# Designing an antibody against the ribonuclease P protein component

How does a binder grip a surface that mixes acids, bases and polar loops, with few hydrophobic side chains? Each polar group it buries gives up water and needs a partner in return. Such a site lies on the ribonuclease P protein component from Candidatus Moranbacteria.

Target sequence: MLTARFRLKNKKNFSKAFRQGKTVSNEALIMKYDEAGAGELKIGFSVGLKYSKKSSERNRVKRWMREAVRPLLGKIKRGYQIIFLVNSKFPYKQMSYSLIKEKLEDLLTRAKLLK

Starting antibody Fv: VH: DVQLQESGPSLVKPSQTLSLTCSVTGDSITNHLWSWIRKFPGNRLEYMGYVGEAEYHLYNPSLKSRISITRDTSKNQYYLDLNSVTTEDTATYYCANSAGRYWGQGTLVTVSA VL: DIVLTQSPATLSVTPGNSVSLSCRASQSIQISLHWYQQKSHESPRLLIKYVDILESGIPSRFSGSGSGTDFTLSINSVETEDFGMYFCQQRLKFPYTFGGGTKLEIK

The two are predicted to dock like this:
């Protein structure tokens, strides 16, 4: 099982995901997703400058999202490309691994992306 | 096996602070978000709020100036403080994890002169 | 706050028959609707999350349906142990409000 890292600047493999894909969100996170090639799974994480100007904060949140997804990789349906973003209204000081884990699982469940 | 147990007074006088403890066994409180929920006479349930790591907390706006939910990881406990209580705060108080899977047995608190 | 209205307030049923309990939201909550059971002198027990996902250990005679504003909990072939209160809860927007409950009693 392999997850390719995806950056917004280099999204050649995400055709129109931001315009034509589906979106589900909660108070902390946003997930955009669309169908991809059969059997493929591509997961990216994006934390923008609007959320925090400090690269250390952005990288910490990305790391927490990656760590929360890792134990779920075997359960996520194949044939999708998925991008997790932060909700810019949610304050960084209130972010934590346990919060991100719960809110990430919420999004995957509501989108029916878990096997 | 995760277990939750409420403890604290069963009777509190109006204008005082209601303080309750939830003791958690079978898991570390750092692994979940933890909530307080109360049930009024007449079967109305109210989600009071929850607490997570560090400074994270979220309180029902109806209670925001009166409520504090805190935790102590060294004791594996979390707490409810509700200030300036009135008889309308008489309820059974439950601790629960945020997702609603695990609940304590509940403790009835009566606010009366 | 999102208001959840449950109906009927009380539902009497003979064991073996099937019932449906209604929960209506004041605005769309998509599929963020959970169902709880509470028997006398017990804590609430999570039955179903996200409309139709049965919690571990809950009998398959329980099921849920709906989306948006109208939701249904169904109990196929009610058993005497199903007697008690049933609450819906929305979890789309904090505060996570509950419905007023439906009392299921054995006729």

Every structure and binding outcome here is computed rather than measured. H: and L: mark the antibody's heavy and light chains, each numbered sequentially, and unprefixed residues belong to the target. Each design is compared with the baseline, the best design so far.

## 1. H:H32→N

Problem: Evaluate H:H32→N, in CDR-H1: better binder, worse binder, or equivalent?

Solution: Equivalent, by prediction. Histidine has no steady target contact, and asparagine only grazes S98. H:E53 gains a hydrogen bond to the Y97 backbone, without evident benefit. The baseline stands.

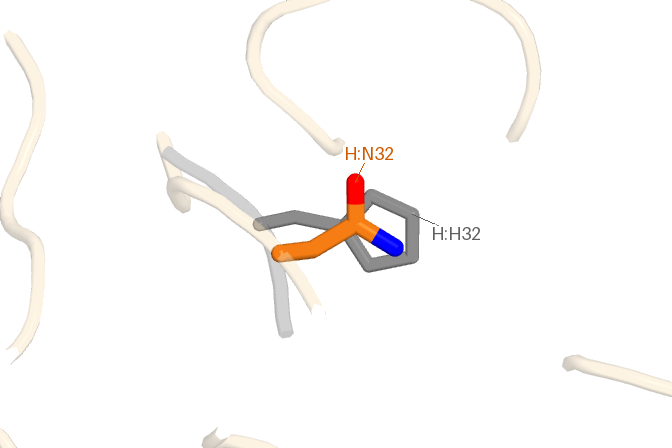
H:H32→N has no target residue near enough to draw; close-ups show old side chains in gray, new ones in orange and target residues in blue. These views use one predicted model apiece and draw its polar contacts as dashes; only those that persist from model to model count as bonds in the text.

## 2. L:V51→A

Problem: State whether L:V51→A, in CDR-L2, is favourable or unfavourable for binding.

Solution: Neither; it is predicted to be neutral. Neither side chain steadily touches the target, so trimming valine apparently removes nothing the interface uses. Valine stays.

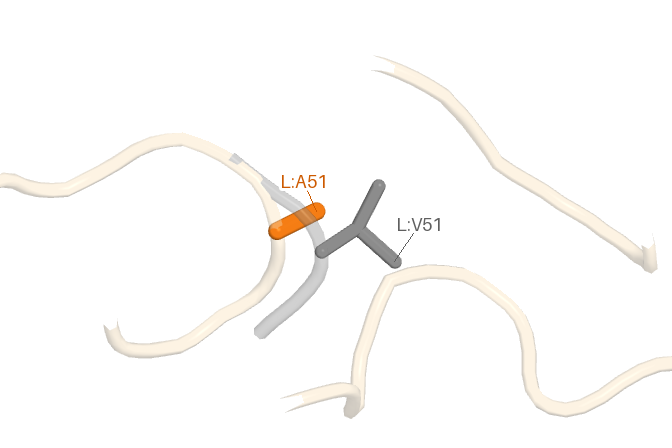
L:V51→A, with no target residue close enough to show.

## 3. H:G52→H and H:Y56→K

Problem: Do H:G52→H and H:Y56→K, both in CDR-H2, cost us anything in binding?

Solution: No, predicted binding improves. Where glycine made no steady contact, histidine hydrogen-bonds to S96 and the Q94 backbone and rests against L99. Tyrosine's packing on F90, Q94 and L99 gives way to lysine lying along K93, Q94 and M95, bonded to the M95 backbone.

H:Y50 also settles against L99, and the H:H57 backbone bonds to Q94. Supplying partners for this stretch's exposed backbone plausibly helps, though neither edit can be credited alone. Both enter the baseline.

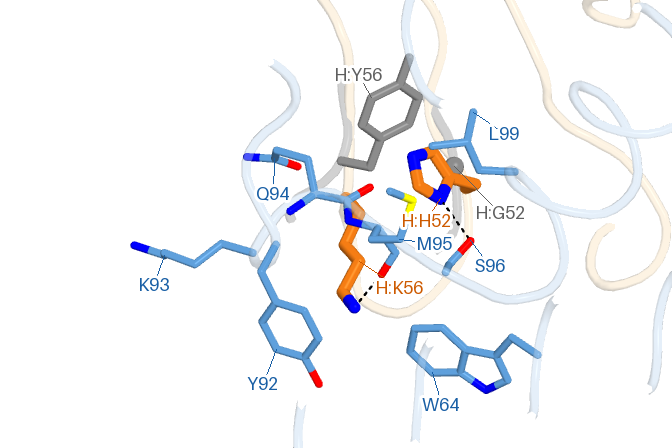
H:G52→H and H:Y56→K beside K93, Q94, M95, S96 and L99.

## 4. L:I31→N

Problem: Is the CDR-L1 variant L:I31→N worse at binding than the baseline?

Solution: No, it is predicted to be better. Isoleucine only packs against R110. Asparagine keeps that contact and adds a hydrogen bond to the R110 backbone, while L:Y96 gains packing on E27. A small amide probably suits this polar spot better than a hydrocarbon. The edit is carried forward.

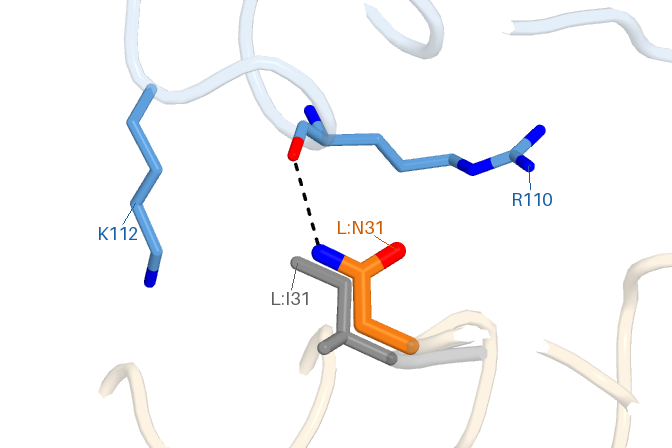
L:I31→N near R110 and K112.

## 5. H:K56→R

Problem: Does H:K56→R leave binding unchanged?

Solution: Yes, essentially unchanged in the model. Arginine retains the M95 backbone bond and the packing on K93 and Q94, trading packing on M95 for a bond to the K93 backbone. Either long, positive hydrogen-bond donor seems to serve. Lysine stays.

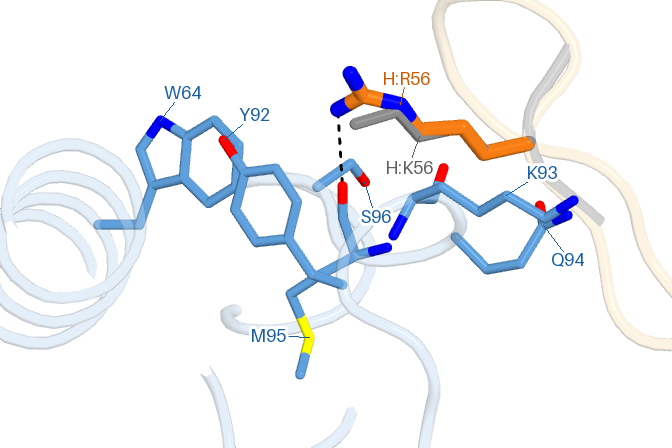
H:K56→R alongside K93, Q94 and M95.

## 6. H:S98→G and L:Y96→F

Problem: Classify the joint effect of H:S98→G (CDR-H3) and L:Y96→F (CDR-L3) on binding as increased, decreased, or unchanged.

Solution: Unchanged, as computed. Glycine gives up serine's hydrogen bond to E102. Phenylalanine loses tyrosine's bonds to E27 and K103 but still lies against E27. The two hydroxyls look dispensable, although other shifts, including new bonds from L:Q30 to S25, may compensate. Neither edit is kept.

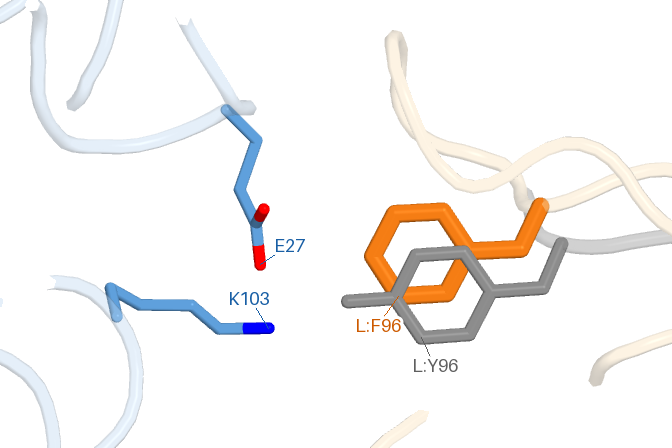
L:Y96→F with E27 and K103.

## 7. L:Y50→M

Problem: Evaluate L:Y50→M, in CDR-L2: better binder, worse binder, or equivalent?

Solution: The prediction is equivalent. Methionine cannot reproduce tyrosine's hydrogen bond to D106, but it covers the same helical patch of D106, T109 and R110. Coverage seems to matter more here than the hydroxyl. Tyrosine remains.

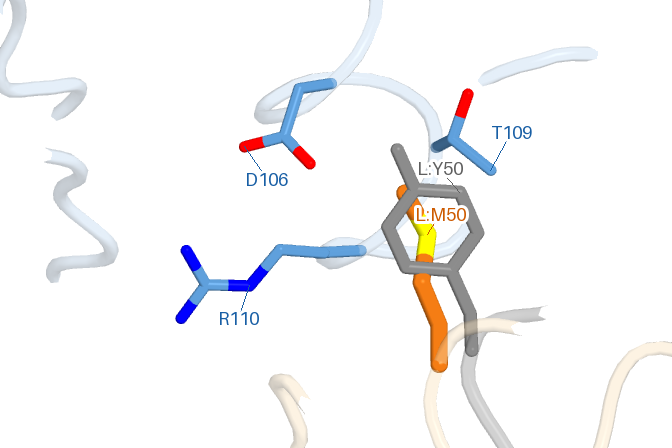
L:Y50→M against D106, T109 and R110.

## 8. L:Y96→D

Problem: State whether L:Y96→D is favourable or unfavourable for binding.

Solution: Unfavourable, by prediction. Aspartate holds none of tyrosine's contacts with E27 and K103, and H:S98 loses its bond to E102. Since phenylalanine was tolerated in design 6, the ring's packing is probably what counts. A carboxylate may also be repelled by E27. The baseline stands.

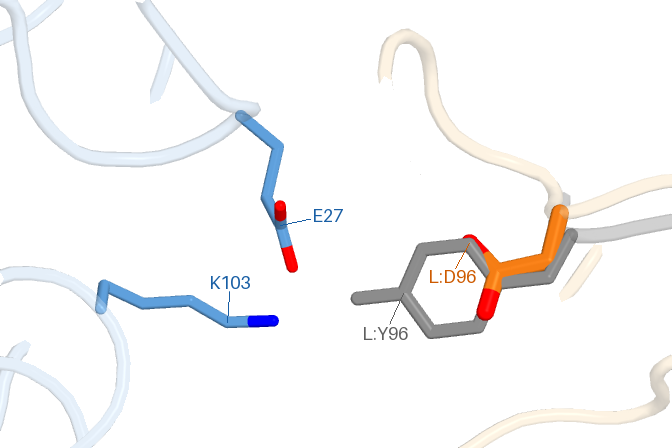
L:Y96→D near E27 and K103.

## 9. H:E53→W

Problem: Does H:E53→W, in CDR-H2, cost us anything in binding?

Solution: Yes, the predicted loss is large. Glutamate hydrogen-bonds to the S96 and S98 side chains and to the backbone of Y97 and S98. This resembles the way a carboxylate caps the start of a helix, which a bulky indole cannot do. The variant cannot be placed reliably on the target, so that explanation is tentative. Glutamate stays.

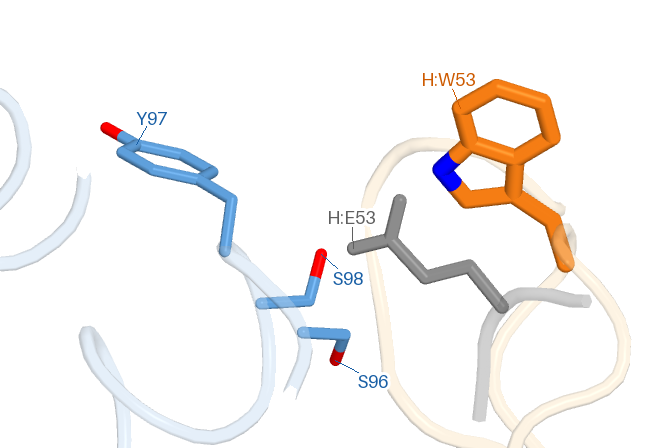
H:E53→W beside S96, Y97 and S98.

## 10. H:T30→N

Problem: Is the CDR-H1 variant H:T30→N worse at binding than the baseline?

Solution: No, their predicted binding is comparable. Neither residue makes steady contact with the target. H:E53 loses its bonds to S96 and Y97 while gaining packing on S98, which suggests that its network tolerates some rearrangement. The edit is not kept.

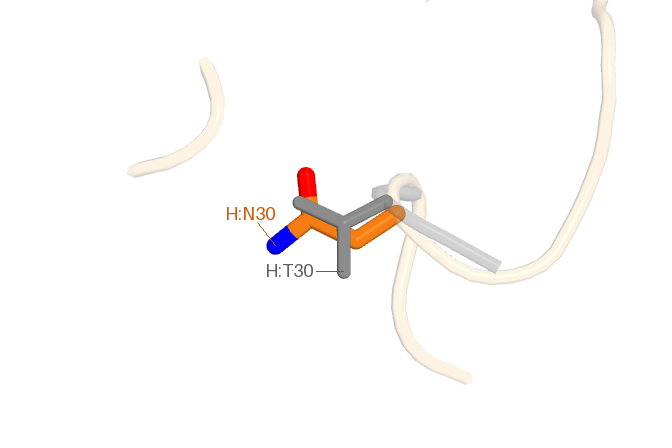
H:T30→N, with no target residue within drawing range.

## 11. H:A99→R

Problem: Does H:A99→R, in CDR-H3, leave binding unchanged?

Solution: No, predicted binding goes up. Alanine only brushes E102. Arginine lies along that residue, bonds to its backbone and forms salt bridges with E105 and D106. These acids line one face of a helix, so a long cation can reach several at once. That apparently outweighs L:Y50 losing contact with D106. Elsewhere, L:N31 adds a bond to R110 and L:I53 packs against K112. Arginine joins the baseline.

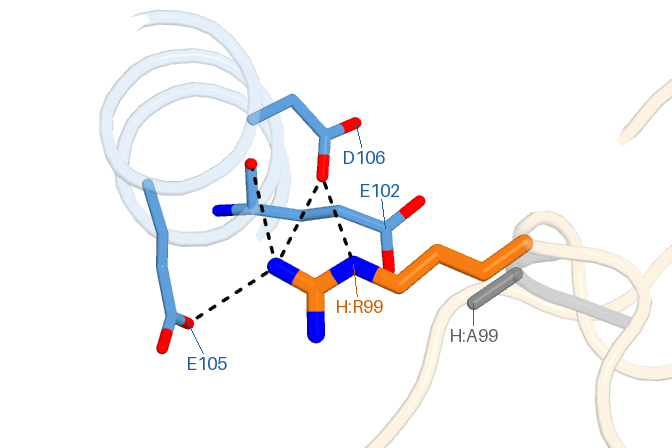
H:A99→R with E102, E105 and D106.

## 12. H:K56→L and L:Q30→V

Problem: Classify the joint effect of H:K56→L and L:Q30→V (CDR-L1) on binding as increased, decreased, or unchanged.

Solution: Greatly decreased, in the model. Leucine packs only on Q94, giving up lysine's contacts with K93 and M95. Valine loses glutamine's hydrogen bond to R110, and H:E53 loses its bonds to S98. Both edits put hydrocarbon where a polar group had a partner, a likely cause, but their shares cannot be separated. Neither is kept.

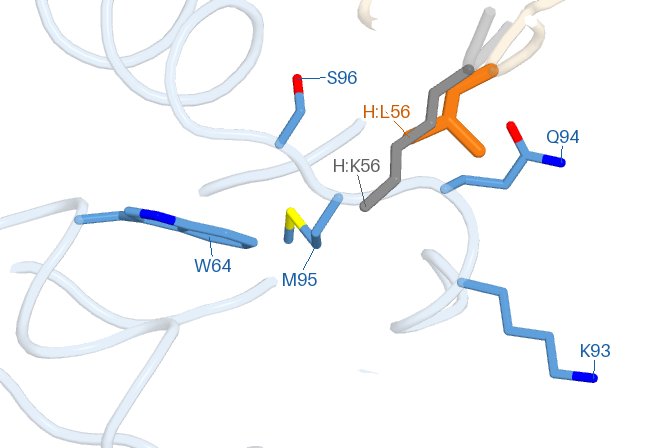
H:K56→L beside K93, Q94 and M95.

## 13. H:S98→W and L:N31→F

Problem: Evaluate H:S98→W with L:N31→F: better binder, worse binder, or equivalent?

Solution: A much worse binder is predicted. Tryptophan replaces serine's bond to E102 with packing on K103 and D106, while neighbouring H:R99 exchanges its D106 salt bridge for one with E102. Phenylalanine loses all of asparagine's hold on R110. Crowding at the helix, the lost R110 bonds, or both could be responsible. The baseline stands.

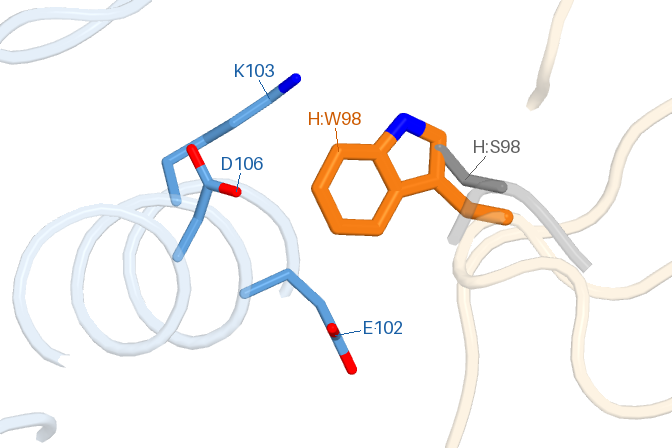
H:S98→W near E102, K103 and D106.

## 14. H:H57→A and L:L92→Q

Problem: State whether H:H57→A (CDR-H2) with L:L92→Q (CDR-L3) is favourable or unfavourable for binding.

Solution: Neither; the pair looks neutral in the prediction. Alanine scarcely reaches Q94, which the histidine residue packed against and bonded to through its backbone. Glutamine turns leucine's glancing contacts into hydrogen bonds with S25 and R110. Gains and losses may cancel, or both may be minor. Neither edit is kept.

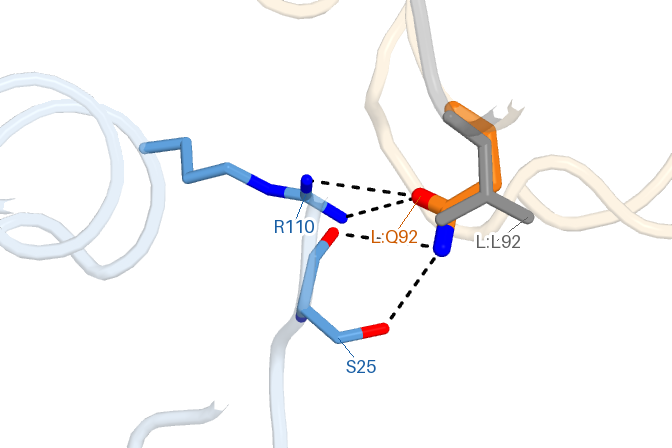
L:L92→Q with S25 and R110.

## 15. H:Y50→T

Problem: Does H:Y50→T, in CDR-H2, cost us anything in binding?

Solution: Yes, predicted binding falls. Tyrosine both packs on L99 and hydrogen-bonds to E27. Threonine also carries a hydroxyl, but seems too short to reach either. More distant contacts shift too, including loss of the bond from L:S32 to R110. Tyrosine stays.

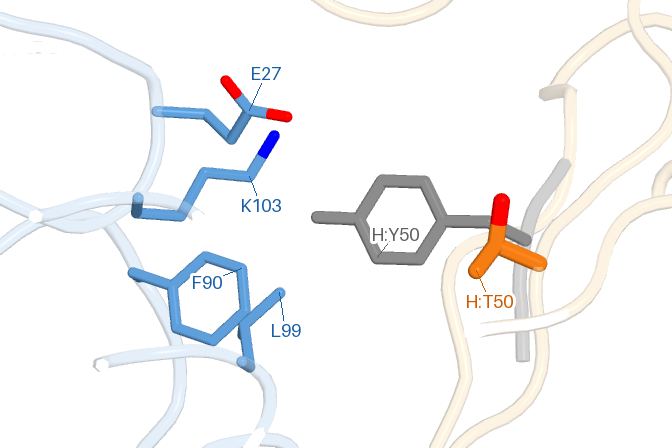
H:Y50→T among E27, F90, L99 and K103.

## What this target wants

The best design is design 11, carrying H:G52→H, H:Y56→K, L:I31→N and H:A99→R. It is predicted to bind far better than the start, with a confidently modelled interface.

Final sequences: VH: DVQLQESGPSLVKPSQTLSLTCSVTGDSITNHLWSWIRKFPGNRLEYMGYVHEAEKHLYNPSLKSRISITRDTSKNQYYLDLNSVTTEDTATYYCANSRGRYWGQGTLVTVSA VL: DIVLTQSPATLSVTPGNSVSLSCRASQSIQNSLHWYQQKSHESPRLLIKYVDILESGIPSRFSGSGSGTDFTLSINSVETEDFGMYFCQQRLKFPYTFGGGTKLEIK

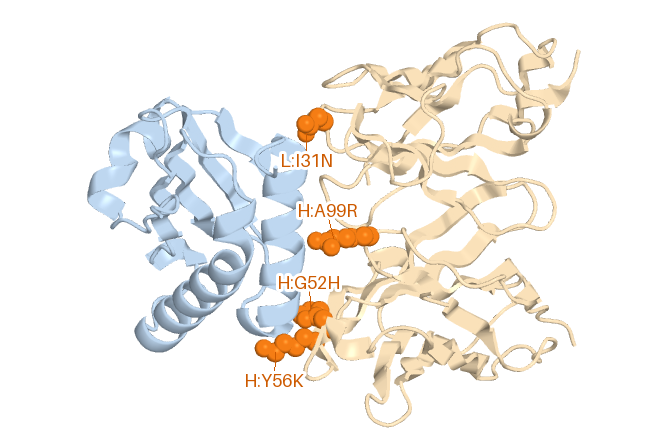
The whole final complex, with the target pale blue, the binder pale orange and side chains that differ from the start as orange spheres.

The predictions favour polar partners along K93 to S98: histidine at H:52 together with lysine or arginine at H:56, and glutamate at H:53. They favour arginine at H:99 for E102, E105 and D106, and small, polar asparagine at L:31 for R110. Aromatic rings suit H:50 and L:96, beside L99 and E27, while L:50 accepts tyrosine or methionine.

They argue against shortening H:50, placing an acid at L:96 or putting tryptophan at H:53. Hydrophobic replacements of hydrogen-bonding residues also fare badly at H:56 with L:30, and at H:98 with L:31, though these are tested only in pairs. Edits at positions that lack steady contact bring no predicted gain unless the new side chain engages the target.